Scientist: Which surface of the target does this nanobody cover?

Colleague: A largely helical, methionine-rich patch on an SCP2 domain-containing protein. All the structures and binding effects here are computed, not measured in a laboratory.

Scientist: The target sequence is: MPTVIEIFNEVHSRLTEPGKVGNTTGAYQFDLSGDEGGPFHIVIRDGVGEAGAGAAENPNTTISMSAADFVGLATGKLDPTMAFMTGKLKVRGDMALAMKLQNLLR

The starting nanobody, numbered sequentially rather than by an antibody scheme, is: EVQLVESGGGLVQPGGSLRLSCAASDYTSAIRVTGWYRQAPGKGREFVAAIDSSDGTEYADSVKGRFTISRDNSKNTVYLQMNSLRAEDTAVYYCAAIVIVGIMRMYWGQGTQVTVSS

Predicted starting complex, target first:
């Protein structure tokens, strides 16, 4: 099982490659709870982006969930729409941007 | 637009069973998750059970072991089998579906009353 840090490092690596993010533009704040928890961000602009620990400055969407559930999401063990329906994933802000998250976490 | 029609509610004695149905129409291939919520008088709407397009299921702790969600794709219908009913299960039960067609939308049925009383 990857750690939360490893997941964000992999996302960051993919975001530094031109053309990898398609037409997504936006800022994600993740408020993860429990072990490995804390604030994390993914920010994408003009086809490039970055991801890592720490809060986003002006997030378009804020996603709250446990760190364990986040790892499940990133590894395909937890479906994001099921997570939303059951309350394991909570969204404040842009819902459409939040639902594009699965494309980023492959 | 997705439309959801619930049926199967009614009055039942404690320990009894009911089967709720949620029939979906229009755009049913875009449904990602279908589930049930309930709302008792004076309380907020709470999650009960859900099933995704791969037959993955989730249940609220209060209903695990007593309720079973299932799907019949040939009828575009999701079922909630409710066994060992208790007075605290009394509520209006709402079917809900999450659909993604470009954007995520959540659709709700009008609800069906379940009353558990002796």
């Amino acid at each position: 099982m990857p750690t939360v840090i490893e997941i964000f490092n992999e996302v960051h690596s993919r975001l530094t490659e031109p053309g990898k993010v398609g037409n997504t533009t936006g800022a994600y704040q993740f408020d993860l709870s429990g072990d490995e928890g804390g604030p994390f961000h993914i920010v994408i602009r003009d086809g490039v982006g970055e991801a890592g620990a720490g809060a986003a400055e002006n997030p378009n969407t804020t996603i709250s969930m446990s760190a364990a559930d986040f790892v499940g999401l990133a590894t395909g063990k937890l479906d994001p729409t099921m997570a939303f329906m059951t309350g394991k994933l909570k969204v404040r802000g842009d819902m459409a941007l939040a639902m594009k998250l699965q494309n980023l976490l492959r | 637009e997705v439309q959801l029609v619930e049926s199967g509610g009614g009055l039942v004695q404690p320990g009894g069973s009911l089967r709720l149905s949620c029939a979906a129409s229009d755009y049913t291939s875009a449904i990602r998750v279908t589930g049930w919520y309930r709302q008792a008088p004076g309380k907020g709407r709470e999650f009960v059970a859900a099933i995704d397009s791969s037959d993955g299921t989730e249940y609220a702790d209060s209903v695990k072991g007593r309720f079973t969600i299932s799907r019949d794709n040939s009828k575009n219908t999701v079922y909630l089998q409710m066994n060992s009913l208790r007075a605290e299960d009394t509520a209006v039960y709402y079917c809900a579906a999450i659909v993604i067609v470009g954007i995520m939308r959540m659709y709700w049925g009008q609800g069906t009353q379940v009353t558990v009383s002796s």

How do they meet?

Colleague: The binder's Val33 lies against target Thr81, Met82 and Met85. Binder Arg32, Ile98 and Ile100 also touch Thr81, while Ala50, Asp52 and Glu58 meet Met82. Framework residues Tyr37 and Phe47 contact Met85, with Tyr37 hydrogen-bonding to its backbone. Glu58 forms a salt bridge with target Lys88, and binder Met104 reaches target Phe84, Met95 and Met99. Each design is compared with the parent sequence, meaning the best so far.

Scientist: What does Ala50Ile/Ile103Leu do to the binder?

Colleague: Predicted binding is greatly reduced. Ala50 in CDR2 sits against target Met82 and Met85, while Ile103 in CDR3 only grazes target Ala96. The variant cannot be placed reliably on the target. A branched isoleucine may crowd the methionines, but the two substitutions aren't separated.

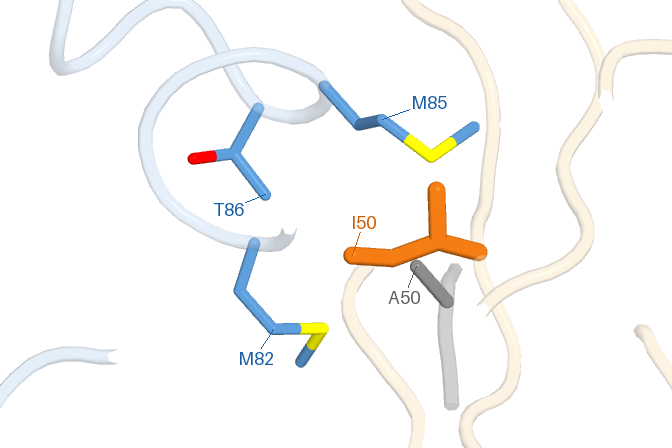
Ala50Ile is shown with target Met82, Met85 and Thr86, with the old side chain gray, the new one orange and target residues blue. These views use one predicted model apiece and draw its polar contacts as dashes; the text counts only contacts that most of the models share.

Scientist: And Ile103Pro?

Colleague: Predicted binding is essentially unchanged. The faint touch on target Ala96 disappears, suggesting that the isoleucine contributes little. The parent sequence stays.

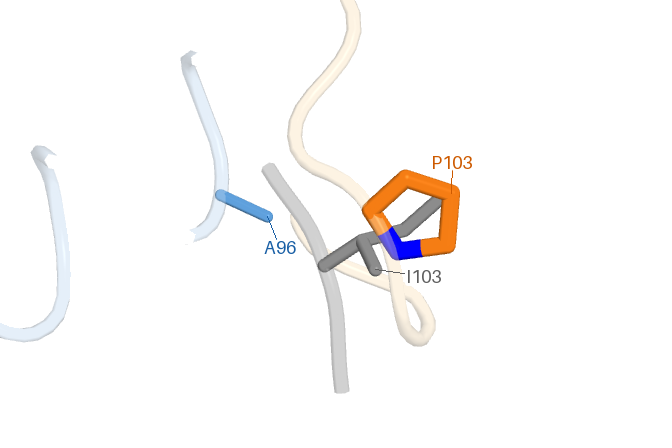
Ile103Pro is shown with target Ala96.

Scientist: What about Thr34Ser/Gly56Asp?

Colleague: It comes out about level in the prediction and isn't kept. Before and after, binder position 34 only brushes target Met85, and position 56 only brushes Met82. Met85 gains packing from binder Ala96 and loses it from Tyr37, perhaps an even trade.

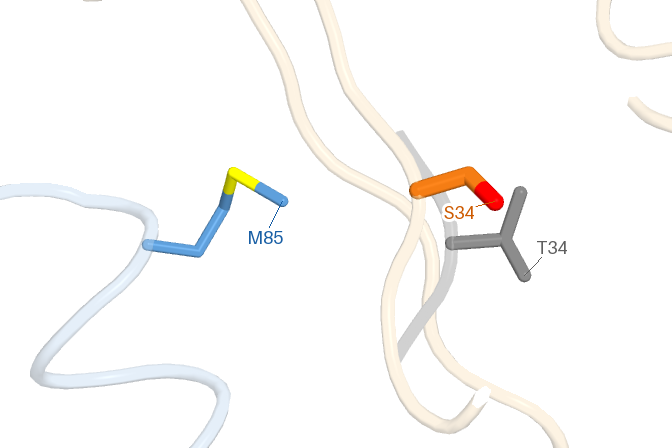
Thr34Ser appears beside target Met85.

Scientist: How does Asp52Tyr/Ala96Glu fare?

Colleague: It is a far poorer predicted binder, with no dependable bound arrangement. In the parent sequence, Asp52 rests on target Met82 and binder Ala96 lies at the edge of Met85. A bulky ring might not fit, or a carboxylate might be costly beside a nonpolar side chain.

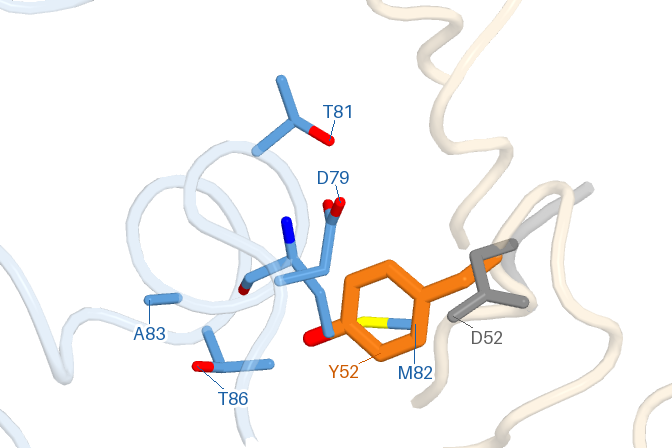
Asp52Tyr is overlaid on the parent's pose, with target Asp79, Thr81, Met82, Ala83 and Thr86.

Scientist: And Arg32Trp/Ile51Asp?

Colleague: Predicted affinity falls. Arg32 in CDR1 normally leans on target Thr81, and Ile51 scarcely reaches Met82; the variant's placement is uncertain. Losing the arginine could matter, as could putting a charge at position 51, which usually faces a nanobody's core.

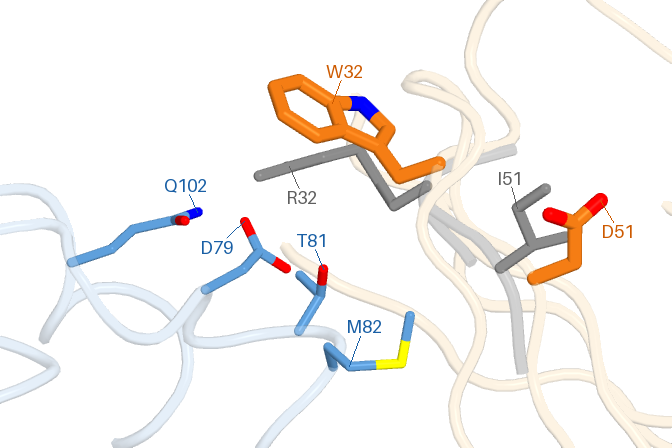
Arg32Trp/Ile51Asp is shown with target Asp79, Thr81, Met82 and Gln102.

Scientist: What happens with Ile98Val/Ile103Pro, both in CDR3?

Colleague: Predicted binding is improved, and this becomes the parent sequence. Val98 keeps target Thr81 and Met85 and adds Phe84, while Pro103 skims target Met95 and Met99. Binder Ala96, Met104 and Met106 gain packing against Met85, Thr81 and Phe84 respectively, although the Glu58 salt bridge goes. Proline alone was neutral, which points to the valine or the pairing. The shorter side chain may let the loop settle closer.

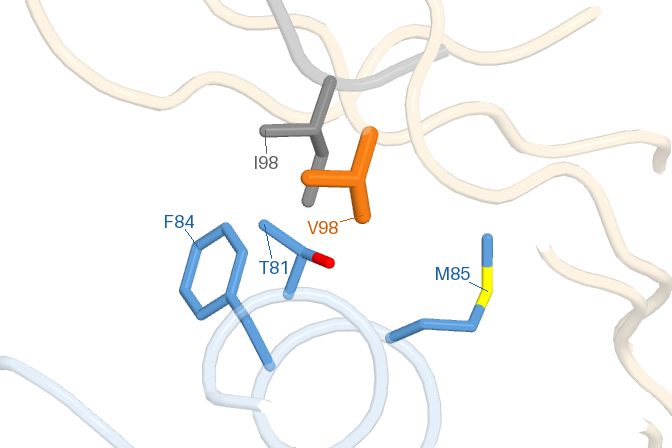
Ile98Val appears with target Thr81, Phe84 and Met85.

Scientist: What about Arg32Tyr/Asp52Glu?

Colleague: It comes out far behind in the prediction. The original residues touch target Thr81 and Met82 respectively, and the new model is too uncertain to assign contacts. Either the lost positive charge or the longer acid could be responsible.

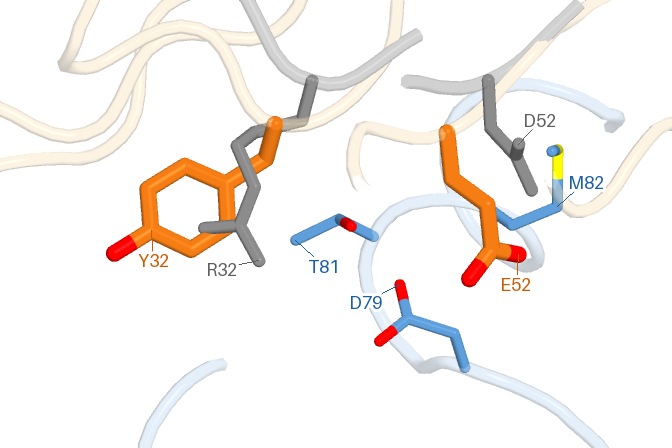
Arg32Tyr/Asp52Glu is shown with target Asp79, Thr81 and Met82.

Scientist: And Arg32Leu by itself?

Colleague: Predicted affinity falls sharply, and no reliable complex emerges. This isolates position 32. Leucine could in principle pack against target Thr81, so arginine probably offers something more, such as reach or positive charge near target Asp79.

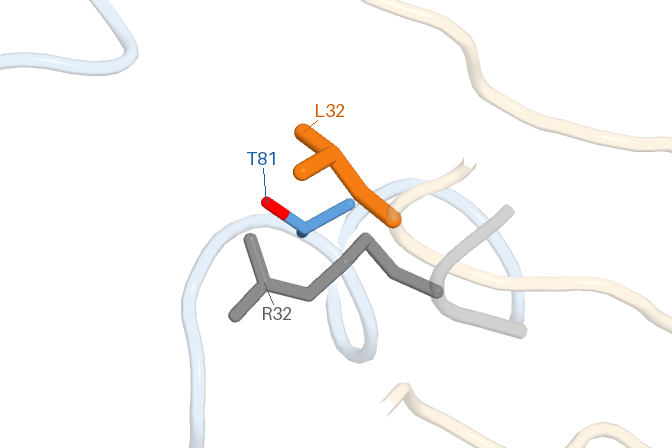
Arg32Leu appears beside target Thr81.

Scientist: How about Ser53Arg/Met106Lys?

Colleague: It is expected to be a stronger binder, and both substitutions carry forward. Lys106 preserves methionine's packing against target Phe84 and Met85 and adds a hydrogen bond to the Phe84 backbone. Lysine suits such a spot, with a hydrocarbon stem for packing and an amine for a carbonyl. Position 53 has no lasting target contact either way, and binder Ala50 loses Met85. The new bond is a plausible cause, but it isn't isolated from Arg53.

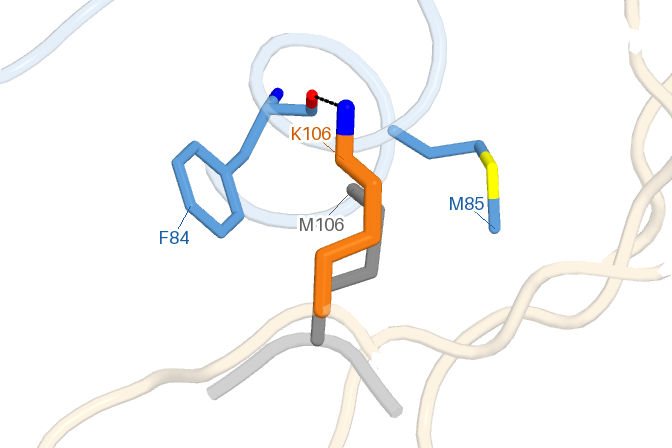
Met106Lys is shown with target Phe84 and Met85.

Scientist: What does Arg32Lys do?

Colleague: Predicted binding is about the same, so arginine stays. Lysine rests on target Thr81 as arginine does, consistent with a preference for a long, positive side chain.

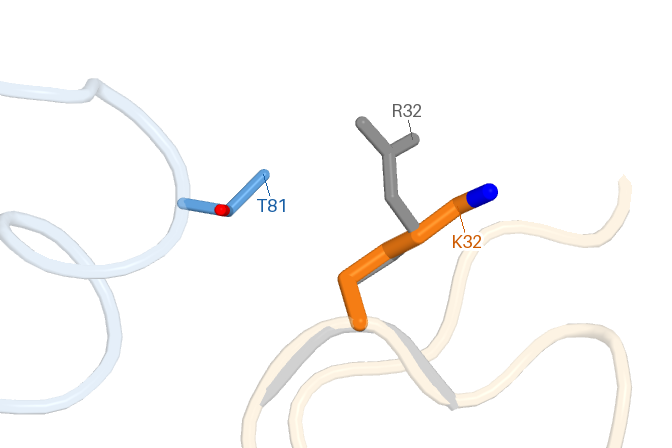
Arg32Lys appears beside target Thr81.

Scientist: And Gly35Phe/Lys106His?

Colleague: That is expected to be a much weaker binder, and its position on the target is unresolved. Gly35 lies just within reach of target Met85, where a phenyl ring may find no room. Histidine may also fail to reproduce lysine's bond to the Phe84 backbone. Either could account for it.

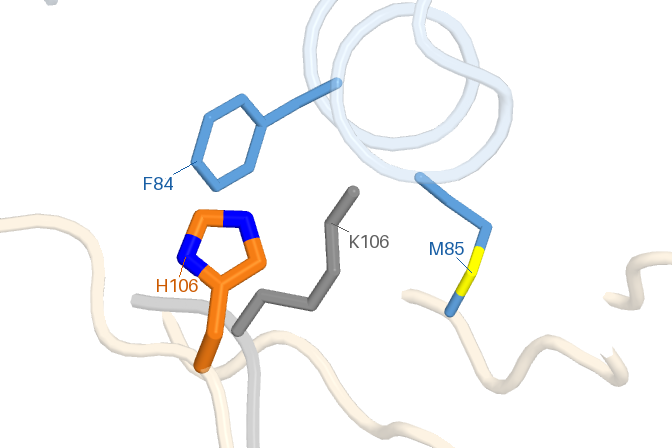
Lys106His is overlaid on the parent's pose, with target Phe84 and Met85.

Scientist: What about Val99Met in CDR3?

Colleague: Predicted affinity rises, giving a new parent sequence. Valine has no persistent target contact, and the methionine only grazes the target's own Met99, so the effect looks indirect. Binder Met104 gains a backbone-to-backbone hydrogen bond with target Met95 and packing against target Ala98, while leaving Thr81. Binder Val98 loses Met85, and Ile100 loses target Met99. The loop seems to shift into a more favorable position.

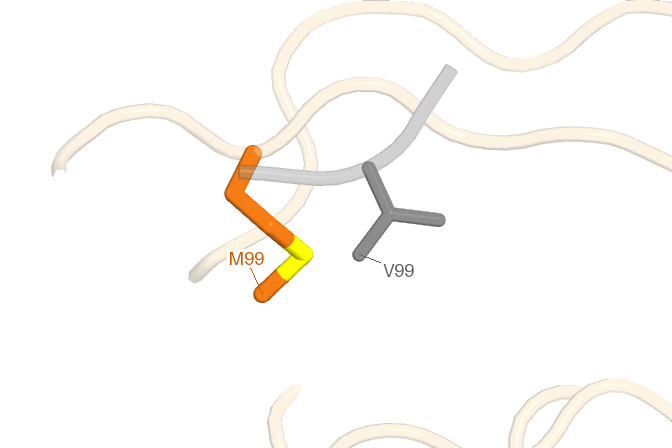
Val99Met is shown with no target residue near enough to draw.

Scientist: What does Arg32Lys do in this background?

Colleague: Predicted affinity holds about steady, and arginine is retained. Lysine keeps target Thr81 and adds a salt bridge to Asp79 and a hydrogen bond to Gln102. These contacts don't explain the flat result, though exposed polar bonds often barely repay the cost of displacing water.

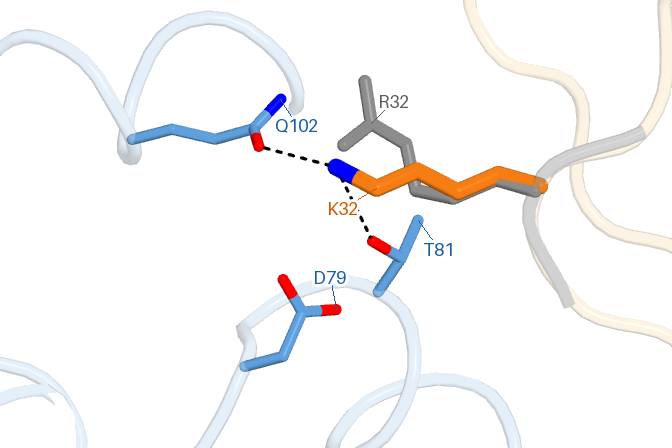
Arg32Lys appears with target Asp79, Thr81 and Gln102.

Scientist: And Gly102Ser, in CDR3?

Colleague: Predicted binding is reduced. Glycine lightly touches target Met99, and serine brushes target Ala96 as well. Binder Val98 regains Met85, but Met104 loses target Ala98. Glycine may permit a loop shape that a side chain disturbs.

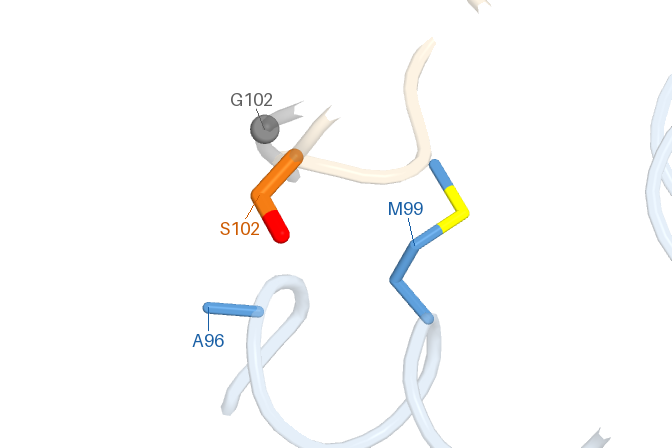
Gly102Ser is shown with target Ala96 and Met99.

Scientist: How does Val33Gln/Gly102Leu compare?

Colleague: It is a much poorer predicted binder. Gln33 keeps valine's packing partners and hydrogen-bonds to target Thr81, and Leu102 now presses against target Ala96 and Met99. Binder Val98 trades Thr81 for Met85, however, and target Met95 loses both its packing with Pro103 and its backbone bond with Met104. That fits a need for glycine at 102, although a polar glutamine among methionines may also cost something.

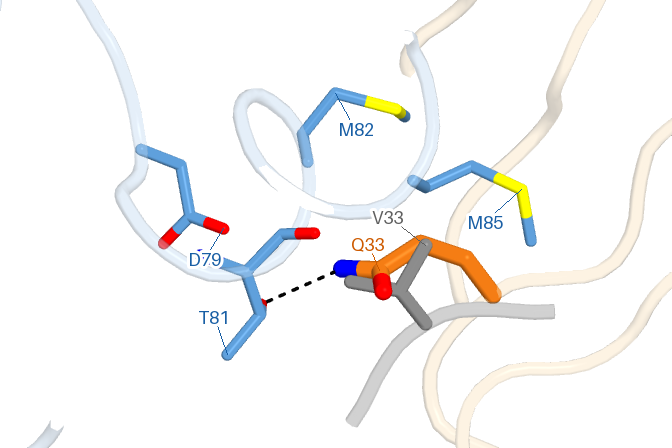
Val33Gln appears with target Asp79, Thr81, Met82 and Met85.

Scientist: What about Ala30Gly in CDR1?

Colleague: Predicted binding is effectively unchanged, and it isn't adopted. Neither residue makes sustained contact with the target, so the methyl group seems dispensable.

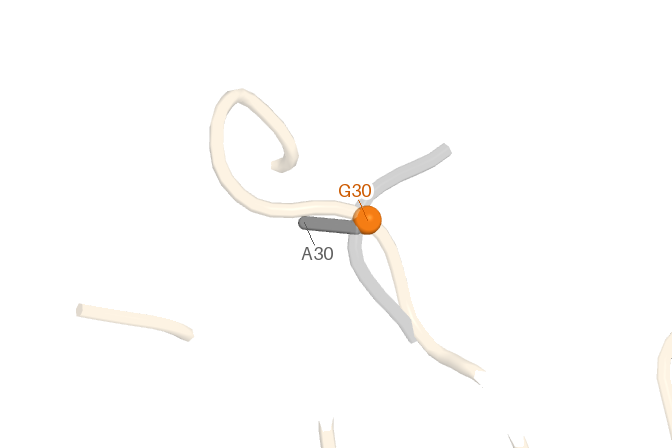
Ala30Gly is shown with no target residue close enough to include.

Scientist: Which design is best overall?

Colleague: The one carrying Ser53Arg/Ile98Val/Val99Met/Ile103Pro/Met106Lys. It comes out far ahead of the start in the prediction, with a confidently modelled interface. Its sequence is: EVQLVESGGGLVQPGGSLRLSCAASDYTSAIRVTGWYRQAPGKGREFVAAIDRSDGTEYADSVKGRFTISRDNSKNTVYLQMNSLRAEDTAVYYCAAVMIVGPMRKYWGQGTQVTVSS

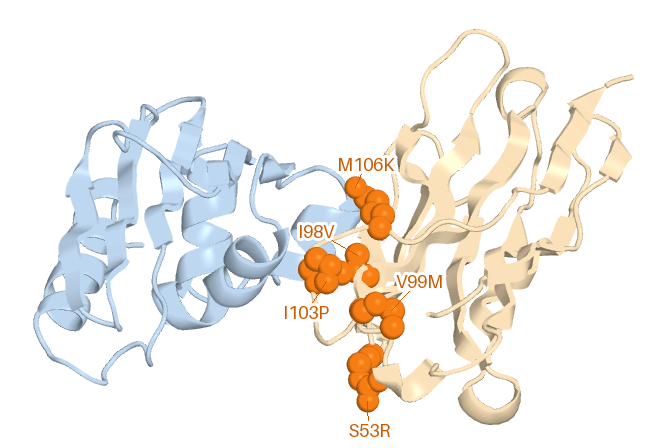
The final complex has the target in pale blue and the binder in pale orange, with side chains that differ from the start as orange spheres.

Scientist: So what does this target want from a binder?

Colleague: The predictions favor close, mostly nonpolar packing around target Thr81, Met82, Phe84 and Met85. Binder Val33, Tyr37, Phe47, Ala50, Ala96 and Val98 supply it, with Asp52 and Glu58 also against Met82. They favor hydrogen bonds to the target's backbone too, from Tyr37, Lys106 and Met104. With methionine at binder position 99 and glycine at 102, Met104 nestles among target Pro80, Phe84, Val91, Ala98 and Met99, while Pro103 meets Met95. Binder position 32 does best with arginine or lysine.

They disfavor an uncharged, hydrophobic residue at 32 and a side chain at 102. Extra bulk at 35, 50 or 52, an acid at 51 or 96, glutamine at 33 and histidine at 106 also look risky, though each appears only in a paired substitution.